# Reshaping a minibinder against a pineapple Bet v I family protein

The target is a Bet v I/major latex protein domain-containing protein from pineapple, Ananas comosus. The binding site spans a helix near its C-terminus and two neighboring loops. Nothing here has been made or tested in a laboratory: all structures and binding effects are computed.

Target sequence: MVAGCVSDEAKFAVGLDRLWKVFRDDHVHLPKMVPDHVASAEIVEGDGGPGTVKKIAFTPAAKIVTYVKRRLVMLDESNHVFKYEVLEGGVSEKIKSQTFEFKFESTGDETCVVELKVEYDTVDDEPLGAEEEKKLIQGPFMLFRGVEQYLLANPGA

Starting binder, 65 residues: RRRDRDRDRDRDRERILELRSLYLDKFMRLFFYDDVDPDYDEFMKWYDENDVDALRDYIEDLENN

Computed backbone of the complex, before any changes:
């Protein structure tokens, strides 16, 4: 096992509260907001707080990533931070464990920045390649872009 | 008179955002589901600039290879 960590940030043209609300409650929002990519999302255990397990199923064209099941391990409403660990599914047969920590920060009334930190352990002693590691960050941010696009097209949502 | 130009600008902006949305959806499919390994940073550059002609050319090149 080799431990790795990758982090990056992305800027969004929607206010902090709008983006935070969607991803805090992504089981409610994602199938409606990005229906071409998320087929279903549901709580399978818990009530929405720490310990809650959600299953996000992607559309059938996603042969590499068909679903992810993840546990919310930390939720900080005051600082707009949440962290989850992947229990099943997800991206790579090379990864044994992985956690995703998201921090949302306001940069204006209709803008924010999201910081993402991914920590992982590999299955064997081979480290993850640089391009594979970047995709751990880029994948979630692409989903955020789909949501951003929905929110821009639907200002009342 | 100035109203007509404002209306034309609003329609143009809305059309740009619609095309930008279309190309994001296509890019997400290539990124997540295809054997093609598209360049995330290059796409996001054009996406952030609302350069729908560049987005179209990039996506069509990937889809036709």
């Amino acid at each position: 096992m080799v431990a790795g960590c990758v982090s990056d940030e992305a800027k969004f043209a929607v206010g902090l509260d709008r983006l935070w609300k969607v991803f805090r409650d992504d089981h409610v929002h994602l199938p409606k907001m990005v229906p071409d990519h998320v087929a279903s999302a549901e709580i399978v255990e818990g009530d929405g707080g720490p310990g809650t397990v959600k299953k996000i199923a992607f559309t059938p064209a996603a042969k590499i990533v068909t679903y992810v099941k993840r546990r919310l391990v930390m939720l900080d409403e005051s600082n707009h931070v949440f962290k989850y660990e992947v229990l099943e599914g997800g991206v790579s047969e090379k990864i044994k464990s992985q956690t995703f920590e998201f921090k949302f920060e306001s940069t204006g009334d209709e803008t924010c920045v999201v910081e993402l930190k991914v920590e992982y352990d590999t299955v064997d002693d081979e480290p993850l390649g640089a391009e594979e590691e970047k995709k751990l960050i880029q994948g979630p941010f692409m989903l955020f872009r789909g949501v951003e696009q929905y929110l821009l097209a639907n200002p009342g949502a | 008179r100035r109203r007509d130009r404002d209306r034309d600008r609003d329609r143009d902006r809305e059309r740009i955002l619609e095309l930008r949305s279309l190309y994001l959806d296509k890019f997400m499919r290539l990124f997540f589901y295809d054997d093609v390994d598209p360049d995330y940073d290059e796409f996001m550059k054009w996406y952030d600039e609302n350069d729908v002609d560049a987005l179209r050319d990039y996506i069509e090149d990937l889809e036709n290879n």

The binder meets the site with two helices and their connecting loop. Its F27, M28, F31, F32 and Y40 gather around target M142. Each candidate is compared with the baseline, the best design so far.

## 1. D25F+F31M+Y33R+Y40E

D25F+F31M+Y33R+Y40E is predicted to destabilize the complex severely. No reliable pose emerges. Although the binder sheds a negative charge near target D36, it also loses the F31 and Y40 rings against target M142, which may cost more.

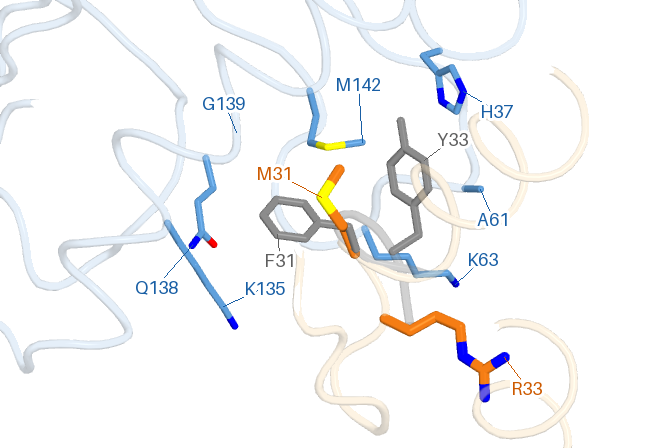
Y33R and F31M, overlaid on the baseline pose near target A61, K63 and M142, with old side chains gray, new ones orange and target residues blue. Only one of the repeated predictions is pictured each time, with dashes for its possible hydrogen bonds; some don't hold up in repeat predictions, and the text doesn't count them.

## 2. F27W+M28G+F32Y+Y47F

The combination F27W+M28G+F32Y+Y47F is predicted to be very harmful. Its placement is uncertain. Three substitutions alter side chains touching target M142, and glycine both removes packing and tends to weaken a helix, but the blame cannot be apportioned.

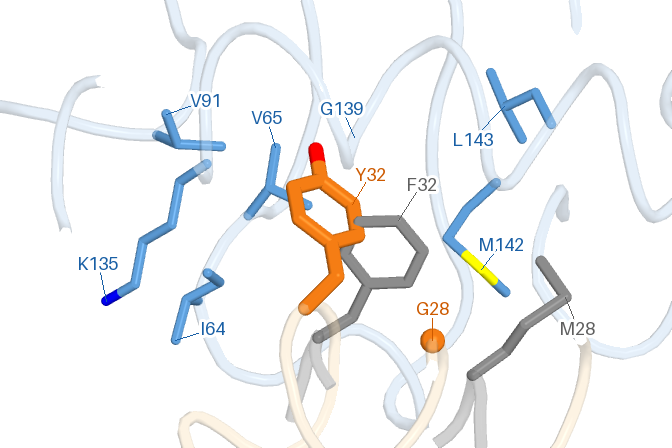
F32Y and M28G with target I64, G139, M142 and L143.

## 3. L17I

L17I is predicted to be harmless, but no improvement. In the binder's first helix, leucine makes no lasting target contact, whereas isoleucine rests against target L152 and A153. This nonpolar contact apparently adds little, and the baseline stays.

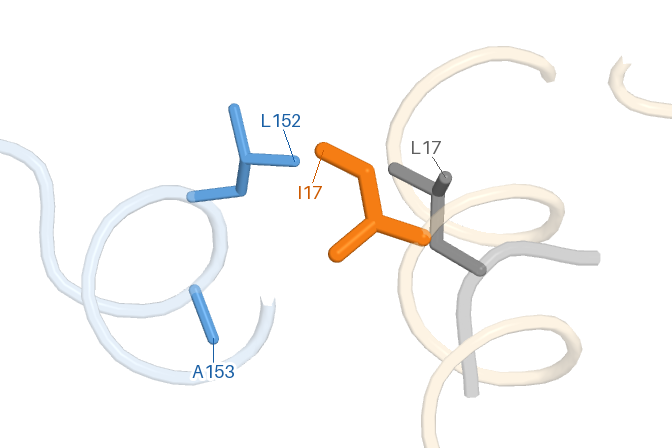
L17I beside target L152 and A153.

## 4. L24D+R29E+D37N+Y47F

With L24D+R29E+D37N+Y47F, the predicted destabilization is large. The binder finds no dependable position. Plausible costs include a charge where L24 lay against target R145 and Q149, another acid near target D36, and losing the charge that pairs binder D37 with target K135.

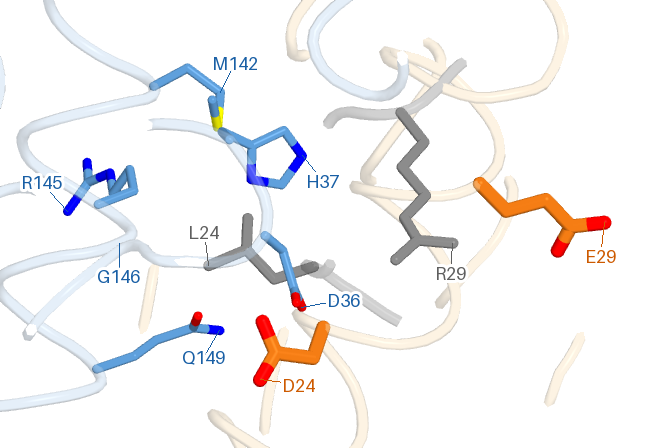
L24D and R29E with target D36, H37, R145 and Q149.

## 5. F31L+Y33W+Y40F+Y47A

F31L+Y33W+Y40F+Y47A is predicted to do considerable harm. The model cannot settle on a binding arrangement. Binder positions 31 and 40, both against target Q138 and M142, remain hydrophobic, so shape may matter, though the other substitutions could equally be responsible.

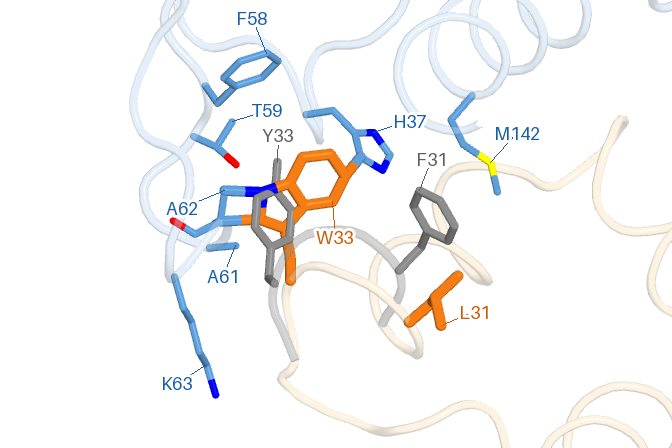
Y33W and F31L with target A61, A62, K63 and M142.

## 6. S21L+M28I+D41E+Y47K

Together, S21L+M28I+D41E+Y47K are predicted to destabilize the complex greatly. The resulting pose is too uncertain to interpret. Branched isoleucine may fit poorly where flexible M28 met target H37 and M142, and binder K47 could repel target R145.

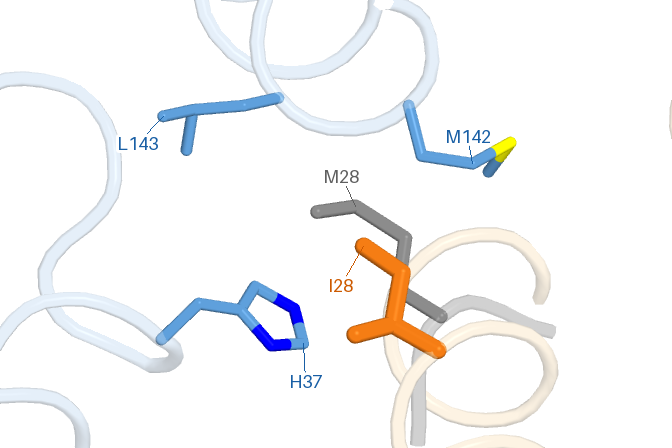
M28I, overlaid on the baseline pose, with target H37, M142 and L143.

## 7. Y33Q

Y33Q is predicted to stabilize the complex. In the binder's loop, tyrosine lay against target A61 and A62, while glutamine touches target K63. Neighboring F32 now reaches target A62 and forms backbone-to-backbone hydrogen bonds with target K63 and I64. Removing the bulky ring may let the two loops pair. This candidate becomes the baseline.

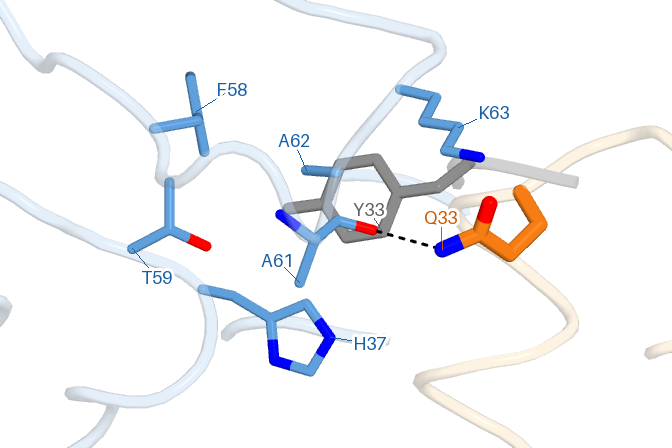
Y33Q beside target A61, A62 and K63.

## 8. Y40M

Y40M is predicted to be harmless, leaving binding about unchanged. On the second helix, methionine keeps tyrosine's contacts with target Q138 and M142 and adds target F141 and R145. Binder D39 gains a salt bridge to target K134, but binder D34 loses one to target K135, and binder D41 approaches like-charged target D8. These effects may cancel, and Y40 stays.

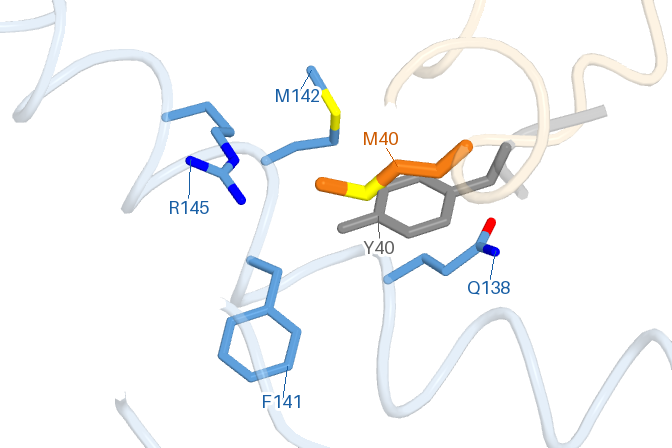
Y40M among target Q138, F141, M142 and R145.

## 9. L24W+F32M+D34W+M44F

L24W+F32M+D34W+M44F is predicted to be strongly harmful. Binder W24 and F44 both add contact with target M142. However, M32 loses phenylalanine's packing against target I64 and M142 and the backbone bond to I64, while W34 gives up the salt bridge to target K135. Extra bulk on the helices seemingly cannot make up for a loosened loop.

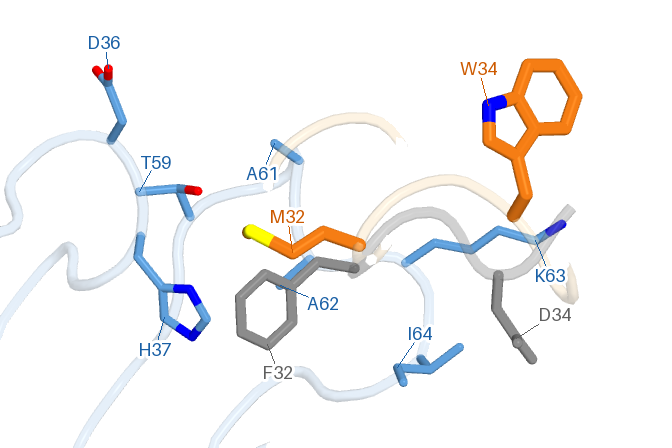
F32M and D34W with target H37, A62, K63 and I64.

## 10. S21G

S21G is predicted to be helpful. Serine in the first helix hydrogen-bonds to target Q149, which glycine only grazes. Elsewhere, binder R20 gains a salt bridge and Y47 a hydrogen bond, both to target E148. Binder D34 replaces Q33 against target K63 and loses its bridge to target K135. Dropping the side chain may let the helices settle more favorably. G21 joins Q33 in the baseline.

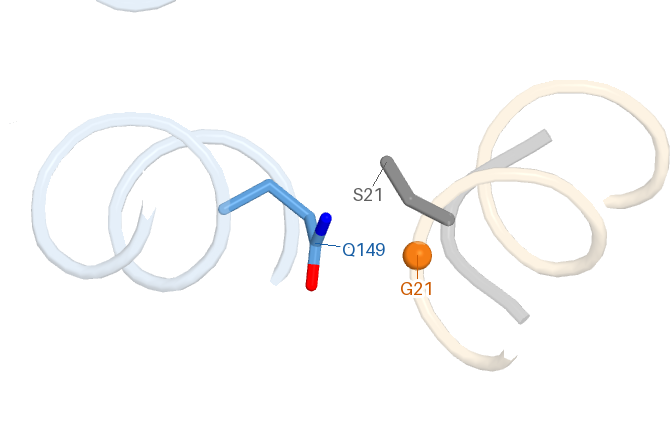
S21G next to target Q149.

## 11. F31Y

F31Y is predicted to destabilize the complex. Phenylalanine lies against target Q138, G139 and M142. Tyrosine retains the Q138 and M142 packing and hydrogen-bonds to Q138 and the G139 backbone. Yet binder M28 leaves target G146, and binder Y47 loses its bond to target E148. Accommodating the hydroxyl may shift the binder at a cost the new bonds do not repay.

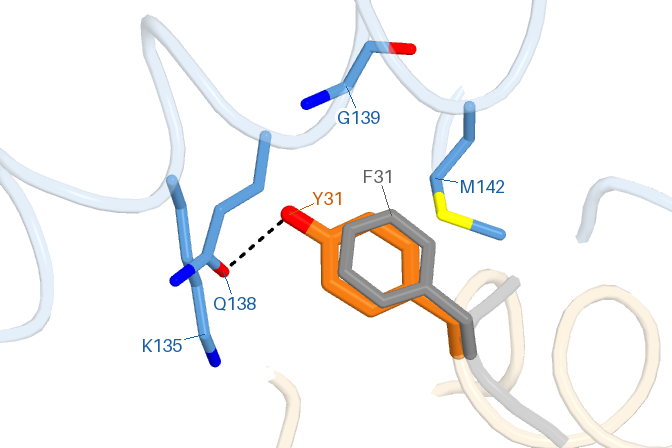
F31Y with target Q138, G139 and M142.

## 12. F31W

For F31W, the prediction is a large destabilization. Tryptophan keeps target Q138 and G139 and reaches target K135, but leaves M142. Binder F32 also loses target M142 and H37, gaining V65. The larger ring seems to pull both aromatics off the central methionine.

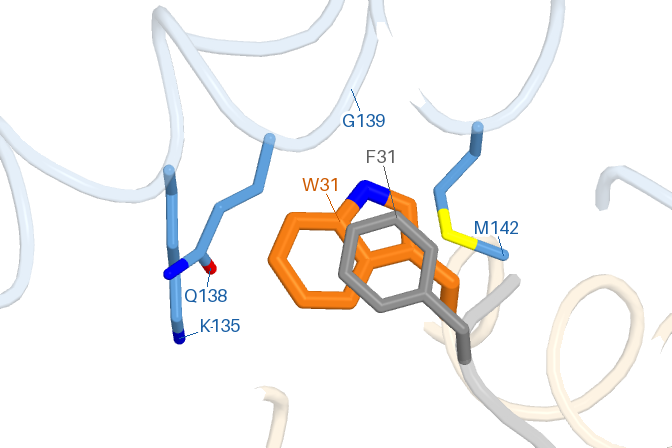
F31W with target K135, Q138, G139 and M142.

## 13. F31K

F31K is predicted to be highly harmful. No trustworthy pose remains. Lysine replaces the flat nonpolar face against target G139 and M142 with a flexible, charged chain that is probably costly to bury. F31 stays.

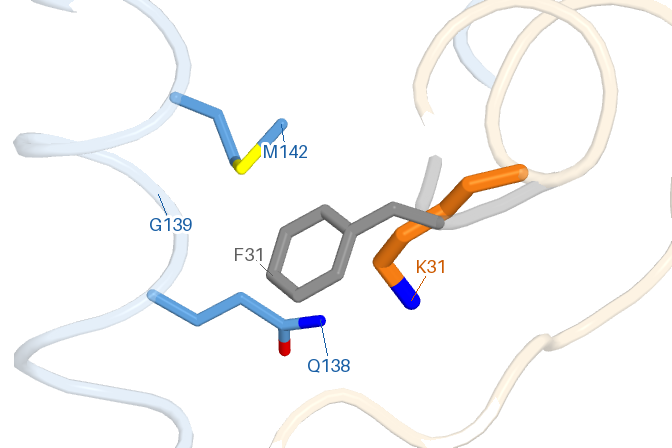
F31K near target Q138, G139 and M142.

## 14. R20A+L24M+D34N+Y47W

The set R20A+L24M+D34N+Y47W is predicted to destabilize the complex sharply. Its binding geometry is unresolved. Alanine cannot keep R20's salt bridge to target E148, and tryptophan lacks the hydroxyl of Y47, which bonds to target E148 and Q149. Weakening both together may contribute.

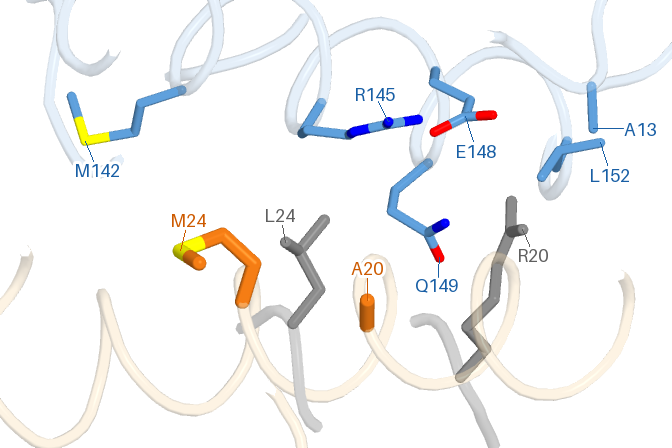
L24M and R20A with target R145, E148 and Q149.

## 15. M28L+F31L+Q33F+Y47N

M28L+F31L+Q33F+Y47N is predicted to cause substantial harm. The binder cannot be placed with confidence. This candidate reshapes two side chains on target M142, returns a ring to binder position 33 and removes Y47's ring from target R145. Any of these might matter.

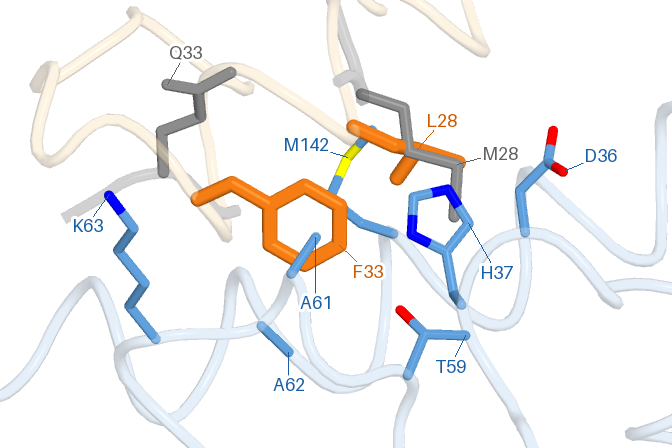
M28L and Q33F with target H37, A62, K63 and M142.

## 16. D34M

D34M is predicted to be harmful. In the binder's loop, aspartate touches target K63, while methionine lies against target I64. Binder M28 and F32 lose target G146 and H37, respectively, though binder L17 and R20 gain hydrogen bonds to target Q149. These shifts offer no clear explanation, but an acid may better suit a loop near target lysines.

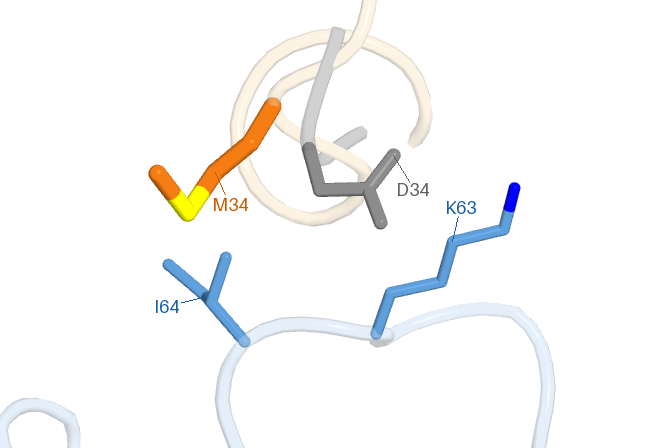
D34M beside target K63 and I64.

## 17. R9G+L17I+R20K+D48E

R9G+L17I+R20K+D48E is predicted to stabilize the complex. Binder position 9 stays out of contact, I17 settles against target L152 and A153, and K20 loses arginine's bridge to target E148. Binder E48 preserves aspartate's bridge to target R145.

Binder D25 gains a hydrogen bond to target H37 despite nearing target D36, and binder M28 trades target G146 for L143. Binder F31 and F32 lose target G139 and H37, respectively. No single substitution can be credited, and L17I alone was neutral on the starting design. All four are kept.

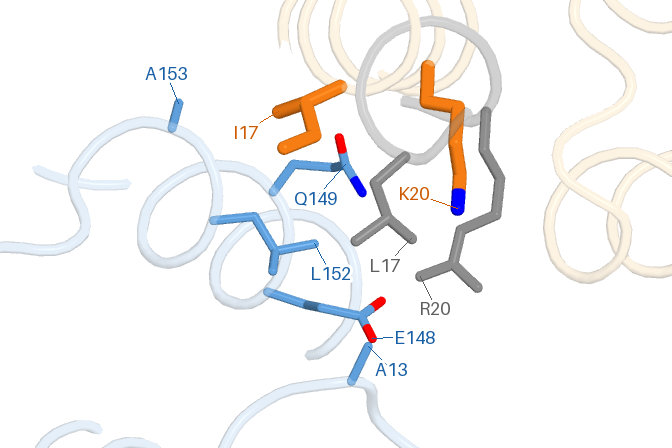
L17I and R20K with target E148, Q149, L152 and A153.

## The resulting design

The best design carries R9G+L17I+R20K+S21G+Y33Q+D48E. It is predicted to bind far better than the start, with a confidently modelled interface.

Final binder: RRRDRDRDGDRDRERIIELKGLYLDKFMRLFFQDDVDPDYDEFMKWYEENDVDALRDYIEDLENN

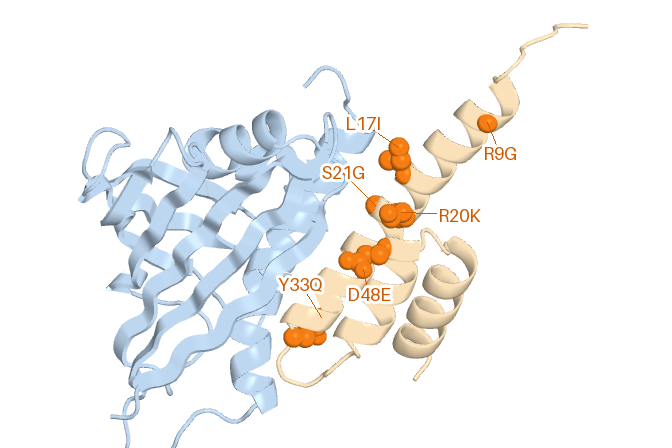
The final complex, with the target pale blue, the binder pale orange and side chains that differ from the start as orange spheres.

## What this target wants

The predictions favor a hydrophobic cluster around target M142, supplied by binder F27, M28, F31, F32, Y40 and M44. Position 31 prefers phenylalanine to tyrosine, tryptophan or lysine, while position 40 tolerates methionine. Further along the target helix, they favor glycine over serine at binder position 21, with binder L24 against target R145 and Q149.

In the binder's loop, glutamine is preferred to tyrosine at 33, apparently letting the F32 backbone pair with target K63 and I64, and aspartate is preferred to methionine at 34. Polar contacts ring the modelled interface: binder R29 with target D36, binder D37 with target K135, binder E48 with target R145, and binder Y47 with target E148 and Q149. Their individual worth is untested.

The predictions argue against adding bulk or charge at position 31, changing several core side chains at once, and assuming that additional contacts mean tighter binding.